The starting design is an antibody Fv that sits across a helical face of a glutaredoxin from Gammaproteobacteria. Nothing here was measured in a binding experiment: every structure and outcome comes from a structure prediction model.

Target sequence: MSDKVKITMYASEYCSYCMAARMLLKKKGVDYDEVLVTDDPALREEMERRSNRTSVPQIFIADQAIGGFDELYELEESGELDRILNQQQDITSN

Starting design: VH: EVQLQQSGAELVKPGASVKLSCTASGFTSLVISIHWVKQRPEKGLEWIGRIILEFGISKYDPKFQDKATITADTSSNTAYLQLSSLTSEDTAVYYCAGVGTGGMKYWGQGTTLTVSS VL: DIQMTQSPASLSASVGETVTITCRASGNINSLLAWYQQKQGKSPQLLVYNANTLADGVPSRFSGSGSGTQYSLKINSLQPEDFGSYYCQHYKITPLTFGGGTKLEIK

The predicted pose of the binder on its target:
């Protein structure tokens, strides 16, 4: 493991789906950058532009839009999240 | 040992509601989802929806969104499937299922619901 | 929503024969596909996941294959206990739809 995969999550402090996403990412043992959009129109606009969505959370892995908590959980439950995390790490090793 | 134990058979009248249960035990994962599956003899298996027990977050096939309500009691690791405005089309066996490393590895024994006038 | 088209709907075969059941997805499911066996009066049982990985305890006479939108379950040297119903299911994105099923009967 030479480099960490870049993970970004747009969120708010008290959103229940955001809390669930934080717990899932911590369980996976991955680091992520959290961008709090609470009362920040510029950051909310950034999130909406990048994700084409208006709700929190919005998760990005290696700048690829994953979606919100439901999409993150579907990837975890299917096993695809581990493949995505490993493929991004393997790309940097090539 | 992972187990999913479902509630007993139900015989109900059209127009009523029913609440079926599924209790999970033996899971080591902190995040457990319970999926509900309907089986009518002529229609095969239909995915209804799932709930993530720890968070109480549910998701449905749109065709069941007005028929089914999935809830949970995290203290007992129990999921519930409530079916409303019952008709003869709701007569089926209902399974709960849990995901392993991919696919639904764990299945309850099924609950037979009969809607009869 | 992704729909699964499973064929054949029914199949008659003898012990010792080899049979193949197919599923086609209406969109790419990236091998996120399971096969289940259901014996009459029993709950479904997972046979294969991720298109080609056998679940624990499943005999090696079962094999899954395919990618993209086309998938198959092959059963070599049918045994008496293999008769029953078979279903595919994708788990790429909700709803997690099943194929219509295949009833495998003894000839």
């Amino acid at each position: 493991m030479s480099d960490k995969v870049k993970i970004t999550m747009y969120a708010s402090e008290y959103c229940s789906y955001c809390m669930a996403a934080r717990m899932l990412l911590k369980k996976k043992g991955v680091d992520y950058d959290e961008v709090l959009v609470t009362d920040d129109p510029a950051l909310r606009e950034e999130m909406e532009r990048r994700s084409n969505r208006t709700s929190v959370p919005q998760i990005f892995i290696a700048d690829q839009a994953i979606g919100g908590f439901d999409e993150l959980y579907e990837l975890e439950e299917s096993g695809e999240l581990d493949r995505i995390l490993n493929q991004q790490q393997d790309i940097t090793s090539n | 040992e992972v187990q999913l134990q479902q509630s007993g058979a139900e015989l109900v009248k059209p127009g009523a509601s029913v609440k079926l249960s599924c209790t999970a035990s033996g899971f080591t994962s902190l995040v457990i989802s319970i999926h509900w599956v309907k089986q009518r003899p002529e229609k095969g298996l239909e995915w209804i929806g799932r709930i993530i027990l720890e968070f109480g977050i549910s998701k449905y096939d749109p065709k069941f969104q007005d028929k089914a309500t999935i809830t949970a009691d995290t203290s007992s690791n129990t999921a519930y499937l409530q079916l409303s405005s019952l008709t003869s089309e709701d007569t089926a066996v209902y399974y709960c299922a849990g995901v392993g490393t991919g696919g639904m590895k764990y299945w309850g024994q099924g609950t037979t619901l009969t809607v009869s006038s | 929503d992704i729909q699964m088209t499973q064929s054949p709907a029914s199949l008659s075969a003898s012990v010792g024969e080899t049979v193949t059941i197919t599923c086609r997805a209406s969109g790419n499911i990236n091998s996120l596909l399971a096969w289940y066996q259901q014996k009459q009066g029993k709950s479904p049982q997972l046979l294969v996941y991720n298109a080609n990985t056998l679940a624990d305890g499943v005999p090696s006479r079962f094999s899954g294959s395919g990618s993209g939108t086309q998938y198959s379950l092959k059963i070599n040297s049918l045994q008496p206990e293999d008769f029953g119903s078979y279903y595919c299911q994708h788990y790429k994105i909700t709803p997690l739809t099943f194929g219509g099923g295949t009833k495998l009967e003894i000839k």

Numbering runs sequentially along each chain. Antibody residues carry the prefix VH or VL, and unprefixed residues belong to the target.

VH Val31, VH Ile52, VH Phe55 and VH Ile57 cover a hydrophobic patch formed by Tyr17, Ala20, Met23, Phe69 and Tyr73. Beside it runs an acidic strip, where VH Arg50 pairs with Asp70, VH Lys59 pairs with Glu74, and VH Ser33 and VH His35 hydrogen-bond to Glu77. The VL loops reach Glu74, Ser78 and Glu80. Each variant is built on, and compared with, the best design so far, called the working design.

## Variant 1: a shorter side chain in CDR-L1

VL p.Leu32Val shortens a residue that rests against Ser78. The result is a predicted gain, and this becomes the working design.

The valine touches both Ser78 and Glu80. Nearby, VL Lys92 gains a salt bridge to Glu80, and VL Thr94 a backbone hydrogen bond to Glu74. The smaller side chain may let the VL loops settle closer to the helix.

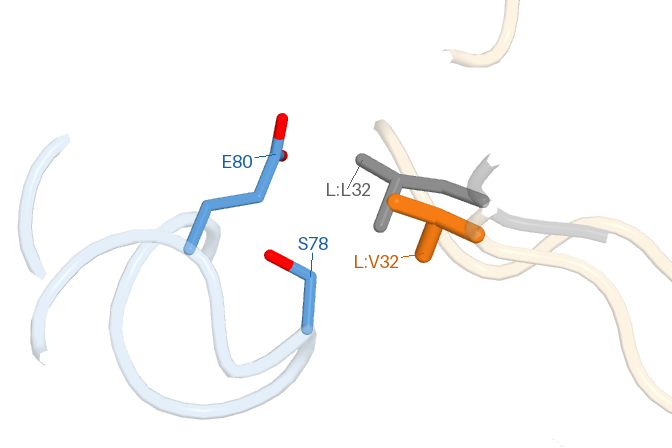
VL p.Leu32Val beside Ser78 and Glu80, with the old side chain in gray, the new one in orange and target residues in blue. Only one of the repeated predictions is pictured each time, with dashes for its possible hydrogen bonds; the text follows the consensus of the predictions, so the two can differ.

## Variant 2: an aromatic ring in CDR-L3

VL p.Leu96Tyr replaces a leucine that has no consistent contact with the target. The predicted effect is positive, so the tyrosine stays.

It hydrogen-bonds to Glu77. Tyrosine's length and hydroxyl tip probably let it reach a carboxylate to which leucine had nothing to offer.

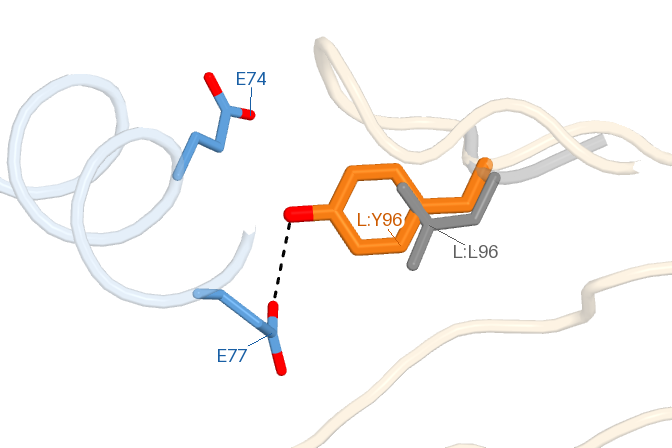
VL p.Leu96Tyr with Glu74 and Glu77.

## Variant 3: a charge in CDR-H3

VH p.Thr101Lys puts a positive charge where the threonine makes no lasting target contact. The prediction is essentially unchanged, and the working design keeps threonine.

The lysine finds no partner either. Even on an acidic target, an added charge seems to do little at a distance.

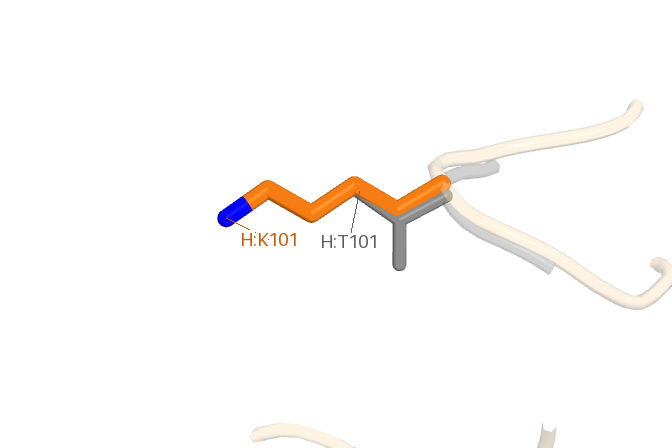
VH p.Thr101Lys, with no target residue near enough to draw.

## Variant 4: an extra methyl in CDR-H1

VH p.Ser33Thr alters a serine that lies against Tyr73 and hydrogen-bonds to both Tyr73 and Glu77. This is predicted to be severely damaging and is discarded.

Threonine keeps only the bond to Tyr73. VH Arg50 picks up Glu77, while VH Val99 loses it and a salt bridge from VH Glu54 to Lys27 disappears. So much rearrangement from one methyl group suggests a tight space.

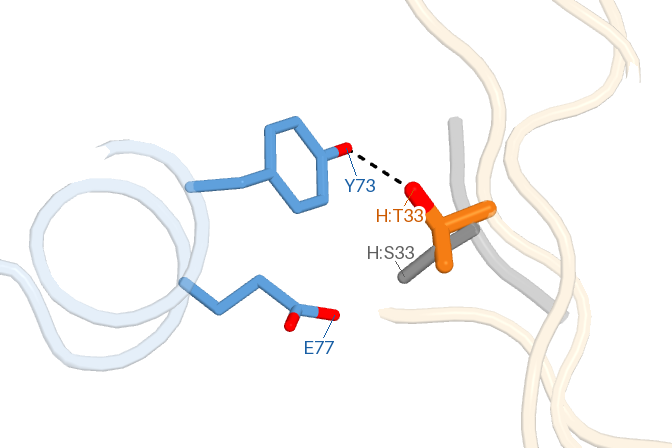
VH p.Ser33Thr with Tyr73 and Glu77.

## Variant 5: a ring at the same position

VH p.Ser33His swaps the same serine, with its bonds to Tyr73 and Glu77, for an imidazole. A large predicted loss follows, and serine remains.

The histidine touches both residues and hydrogen-bonds to Glu77. However, VH His35 loses its own bond to Glu77, and the links from VH Leu30 and VH Glu54 to Lys27 break. The ring apparently makes its contacts at its neighbors' expense.

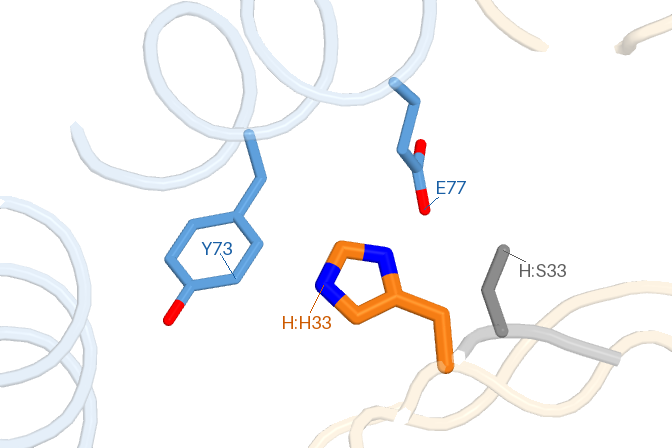
VH p.Ser33His with Tyr73 and Glu77.

## Variant 6: two partners of the acidic strip

VH p.Arg50Tyr/VL p.Tyr96Gln changes the arginine paired with Asp70 and the tyrosine bonded to Glu77. The predicted effect is strongly negative, and neither replacement is kept.

VH Tyr50 leans on Tyr73, VL Gln96 only grazes Glu77, and VH Phe55 slips off Phe69. Giving up two interactions with carboxylates is a plausible cause, though the cost cannot be divided between them.

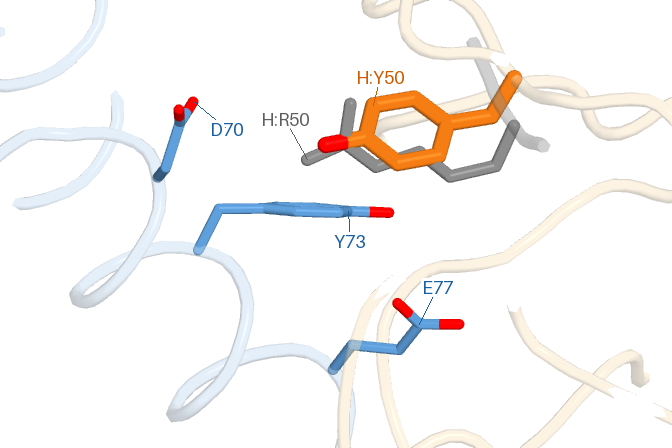
VH p.Arg50Tyr with Asp70, Tyr73 and Glu77.

## Variant 7: a lysine facing Glu74

VL p.Thr94Lys replaces a threonine that nestles against Glu74 and hydrogen-bonds to it through both side chain and backbone. The model predicts a large loss, leaving the working design as it was.

Lysine does form a salt bridge with Glu74, but both hydrogen bonds go, as does the contact from VL Ile93. A flexible charged tip seems a poor substitute for threonine's close grip.

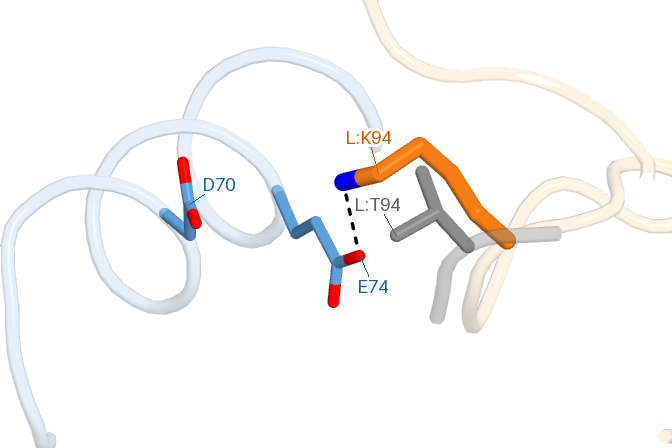
VL p.Thr94Lys with Asp70 and Glu74.

## Variant 8: two alanines

VH p.Ser33Ala/VL p.Ile93Ala trims the serine bonded to Tyr73 and Glu77, along with an isoleucine touching Glu74. The pair is predicted to be advantageous, and both enter the working design.

VH Ala33 sits against Tyr73 with a backbone hydrogen bond, and VH Val31 gains a backbone bond to the same residue. VL Ala93 hardly reaches Glu74. Neither replacement can be credited alone, but the serine hydroxyl looks dispensable, which fits the idea that small size matters most there.

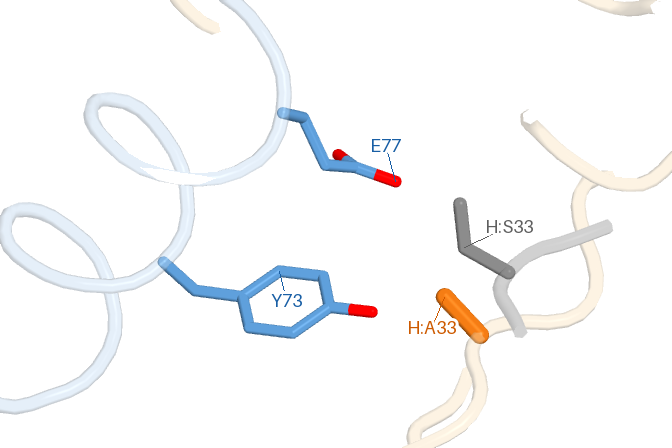
VH p.Ser33Ala with Tyr73 and Glu77.

## Variant 9: a histidine in CDR-H2

VH p.Lys59His replaces the lysine that forms a salt bridge with Glu74. This brings a predicted loss, so lysine is retained.

The histidine turns to Asp70 and hydrogen-bonds there, while VH Arg50 trades Asp70 for Glu77. Shorter and mostly uncharged, histidine probably cannot preserve the original charge pairings.

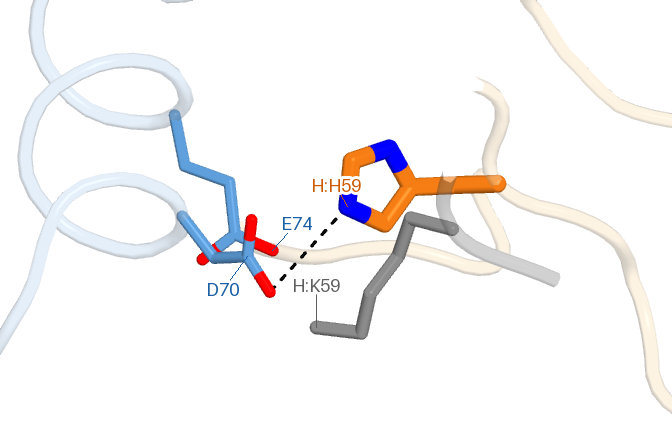
VH p.Lys59His with Asp70 and Glu74.

## Variant 10: an acid near Lys27

VH p.Leu30Asp changes a leucine that contacts Met23 and Lys27 and makes a backbone hydrogen bond to the latter. The predicted effect is negative, and the variant is set aside.

Aspartate makes no stable contact, even with Lys27. The backbone bond from VH Val31 to Tyr73 and the salt bridge from VH Arg50 to Asp70 also vanish. Leucine's nonpolar bulk may help hold the loop in place.

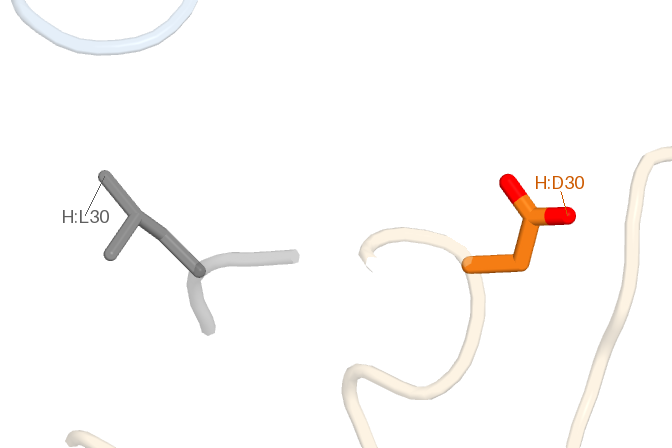
VH p.Leu30Asp, with the old binder overlaid on the new pose and no target residue close enough to show.

## Variant 11: one smaller, one larger

VH p.Leu30Ala/VH p.Ala33Thr shrinks that leucine beside Met23 and Lys27 and enlarges the alanine lying against Tyr73. Together they are predicted to be highly damaging, and both are dropped.

VH Ala30 touches only Lys27, and VH Thr33 hydrogen-bonds to Tyr73. The same two neighboring interactions disappear as in variant 10. Threonine alone caused a large predicted loss in variant 4, so it is a likely contributor, though losing Met23 may also matter.

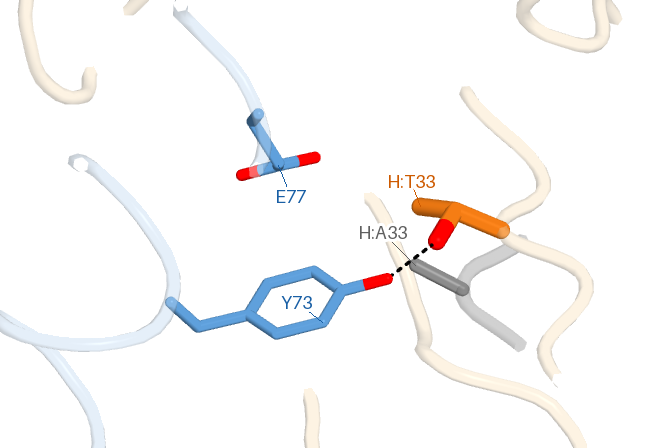
VH p.Ala33Thr with Tyr73 and Glu77.

## Variant 12: an arginine facing Glu77

VH p.His35Arg replaces a histidine that hydrogen-bonds to Glu77. The outcome is a large predicted loss, and histidine stays.

Arginine makes a salt bridge to Glu77, yet VH Val31 loses its backbone bond to Tyr73. The contacts alone hardly explain a loss this large, but arginine may be too long for this spot at the base of the loop.

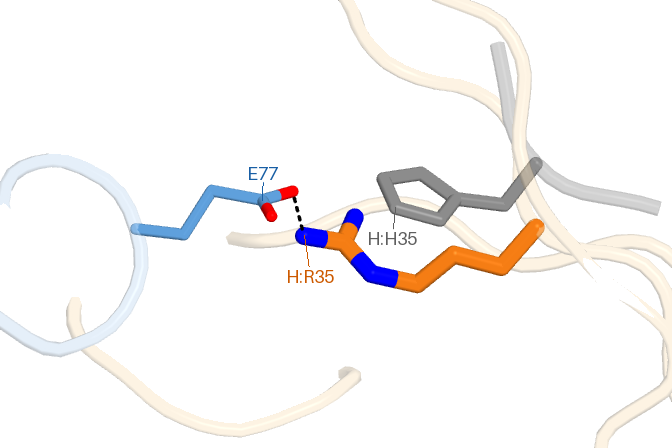
VH p.His35Arg with Glu77.

## Variant 13: adjacent positions in CDR-H1

VH p.Val31Ile/VH p.Ile32Glu changes a valine that now touches Met23, Leu24, Phe69 and Tyr73, and an isoleucine that just brushes Tyr73. The model gives a predicted gain, and the pair is carried forward.

VH Ile31 keeps the valine's contacts, including the backbone bond, and extends to Ala20 and Lys27. VH Glu32 forms a salt bridge with Lys27, which VH Leu30 releases. Fuller hydrophobic packing and the new charge pair could both contribute, as they were not tried separately.

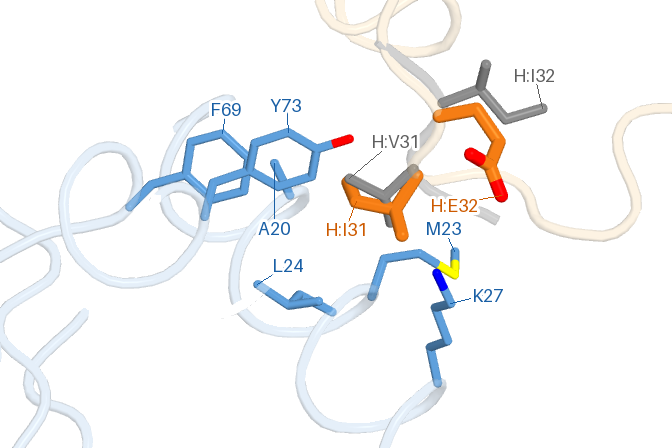
VH p.Val31Ile/VH p.Ile32Glu with Ala20, Met23, Leu24, Lys27, Phe69 and Tyr73.

## Variant 14: a larger ring in CDR-L3

VL p.Tyr96Trp replaces the tyrosine that lies against Glu77 and hydrogen-bonds to it. Tryptophan is predicted to be tolerated, without a clear gain, so tyrosine remains.

The indole keeps the contact but lacks the hydrogen bond. This refines the lesson of variant 2: an aromatic ring that reaches Glu77 may matter more than the hydroxyl itself.

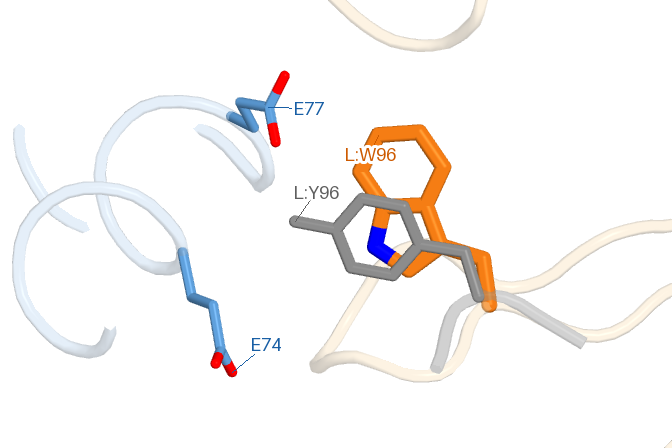
VL p.Tyr96Trp with Glu74 and Glu77.

## Variant 15: a reversed charge and a phenylalanine

VH p.Glu32Lys/VH p.Ile34Phe changes the glutamate paired with Lys27 and an isoleucine with no regular target contact. The predicted effect is sharply negative, and the working design stands.

VH Lys32 only skims Tyr73, and VH Phe34 stays clear of the target. The loop loosens, with VH Ser29 leaving Lys27, VH Leu30 leaving Met23 and VH Ile31 leaving Ala20. Repulsion from Lys27 could be responsible, as could distortion by the bulky phenylalanine.

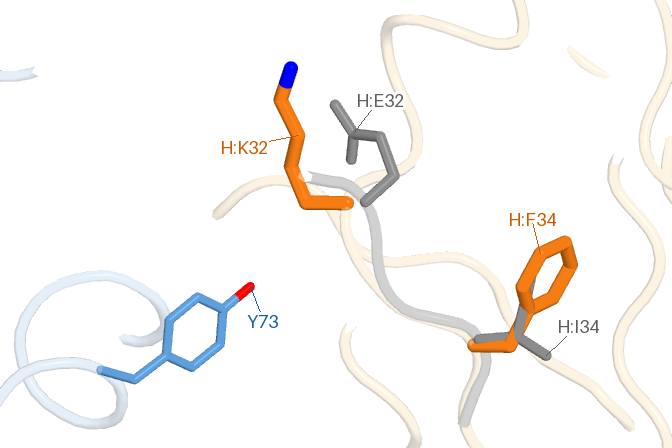
VH p.Glu32Lys/VH p.Ile34Phe with Tyr73, the old binder overlaid on the new pose.

## The resulting design

The best design is variant 13, which carries VH p.Val31Ile/VH p.Ile32Glu/VH p.Ser33Ala and VL p.Leu32Val/VL p.Ile93Ala/VL p.Leu96Tyr. It shows a large predicted gain over the start, and its interface is modelled with confidence.

Final design: VH: EVQLQQSGAELVKPGASVKLSCTASGFTSLIEAIHWVKQRPEKGLEWIGRIILEFGISKYDPKFQDKATITADTSSNTAYLQLSSLTSEDTAVYYCAGVGTGGMKYWGQGTTLTVSS VL: DIQMTQSPASLSASVGETVTITCRASGNINSVLAWYQQKQGKSPQLLVYNANTLADGVPSRFSGSGSGTQYSLKINSLQPEDFGSYYCQHYKATPYTFGGGTKLEIK

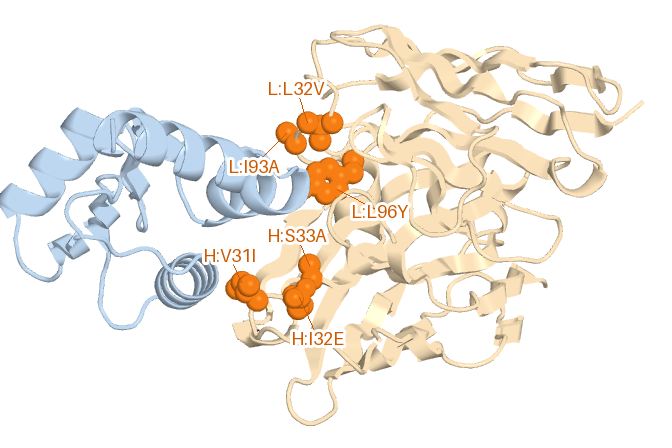
The whole final complex, with the target in pale blue, the binder in pale orange and the side chains that differ from the start as orange spheres.

## What this target wants

On the patch around Met23, Phe69 and Tyr73, the predictions favor hydrophobic cover from VH Leu30, VH Ile31, VH Ile52, VH Phe55 and VH Ile57. They favor a very small residue at VH 33, close against Tyr73, and the best design places an acid at VH 32 to meet Lys27.

Along the acidic strip, they favor VH Arg50 for Asp70, VH Lys59 and VL Thr94 for Glu74, and VH His35 with an aromatic at VL 96 for Glu77. At the edge, a compact VL Val32 accompanies the pairing of VL Lys92 with Glu80.

The predictions argue against extra bulk at VH 33, an acid at VH 30, and long basic side chains at VH 35 or VL 94. On this surface, a new salt bridge is not expected to repay the loss of a close, well-fitted hydrogen bond.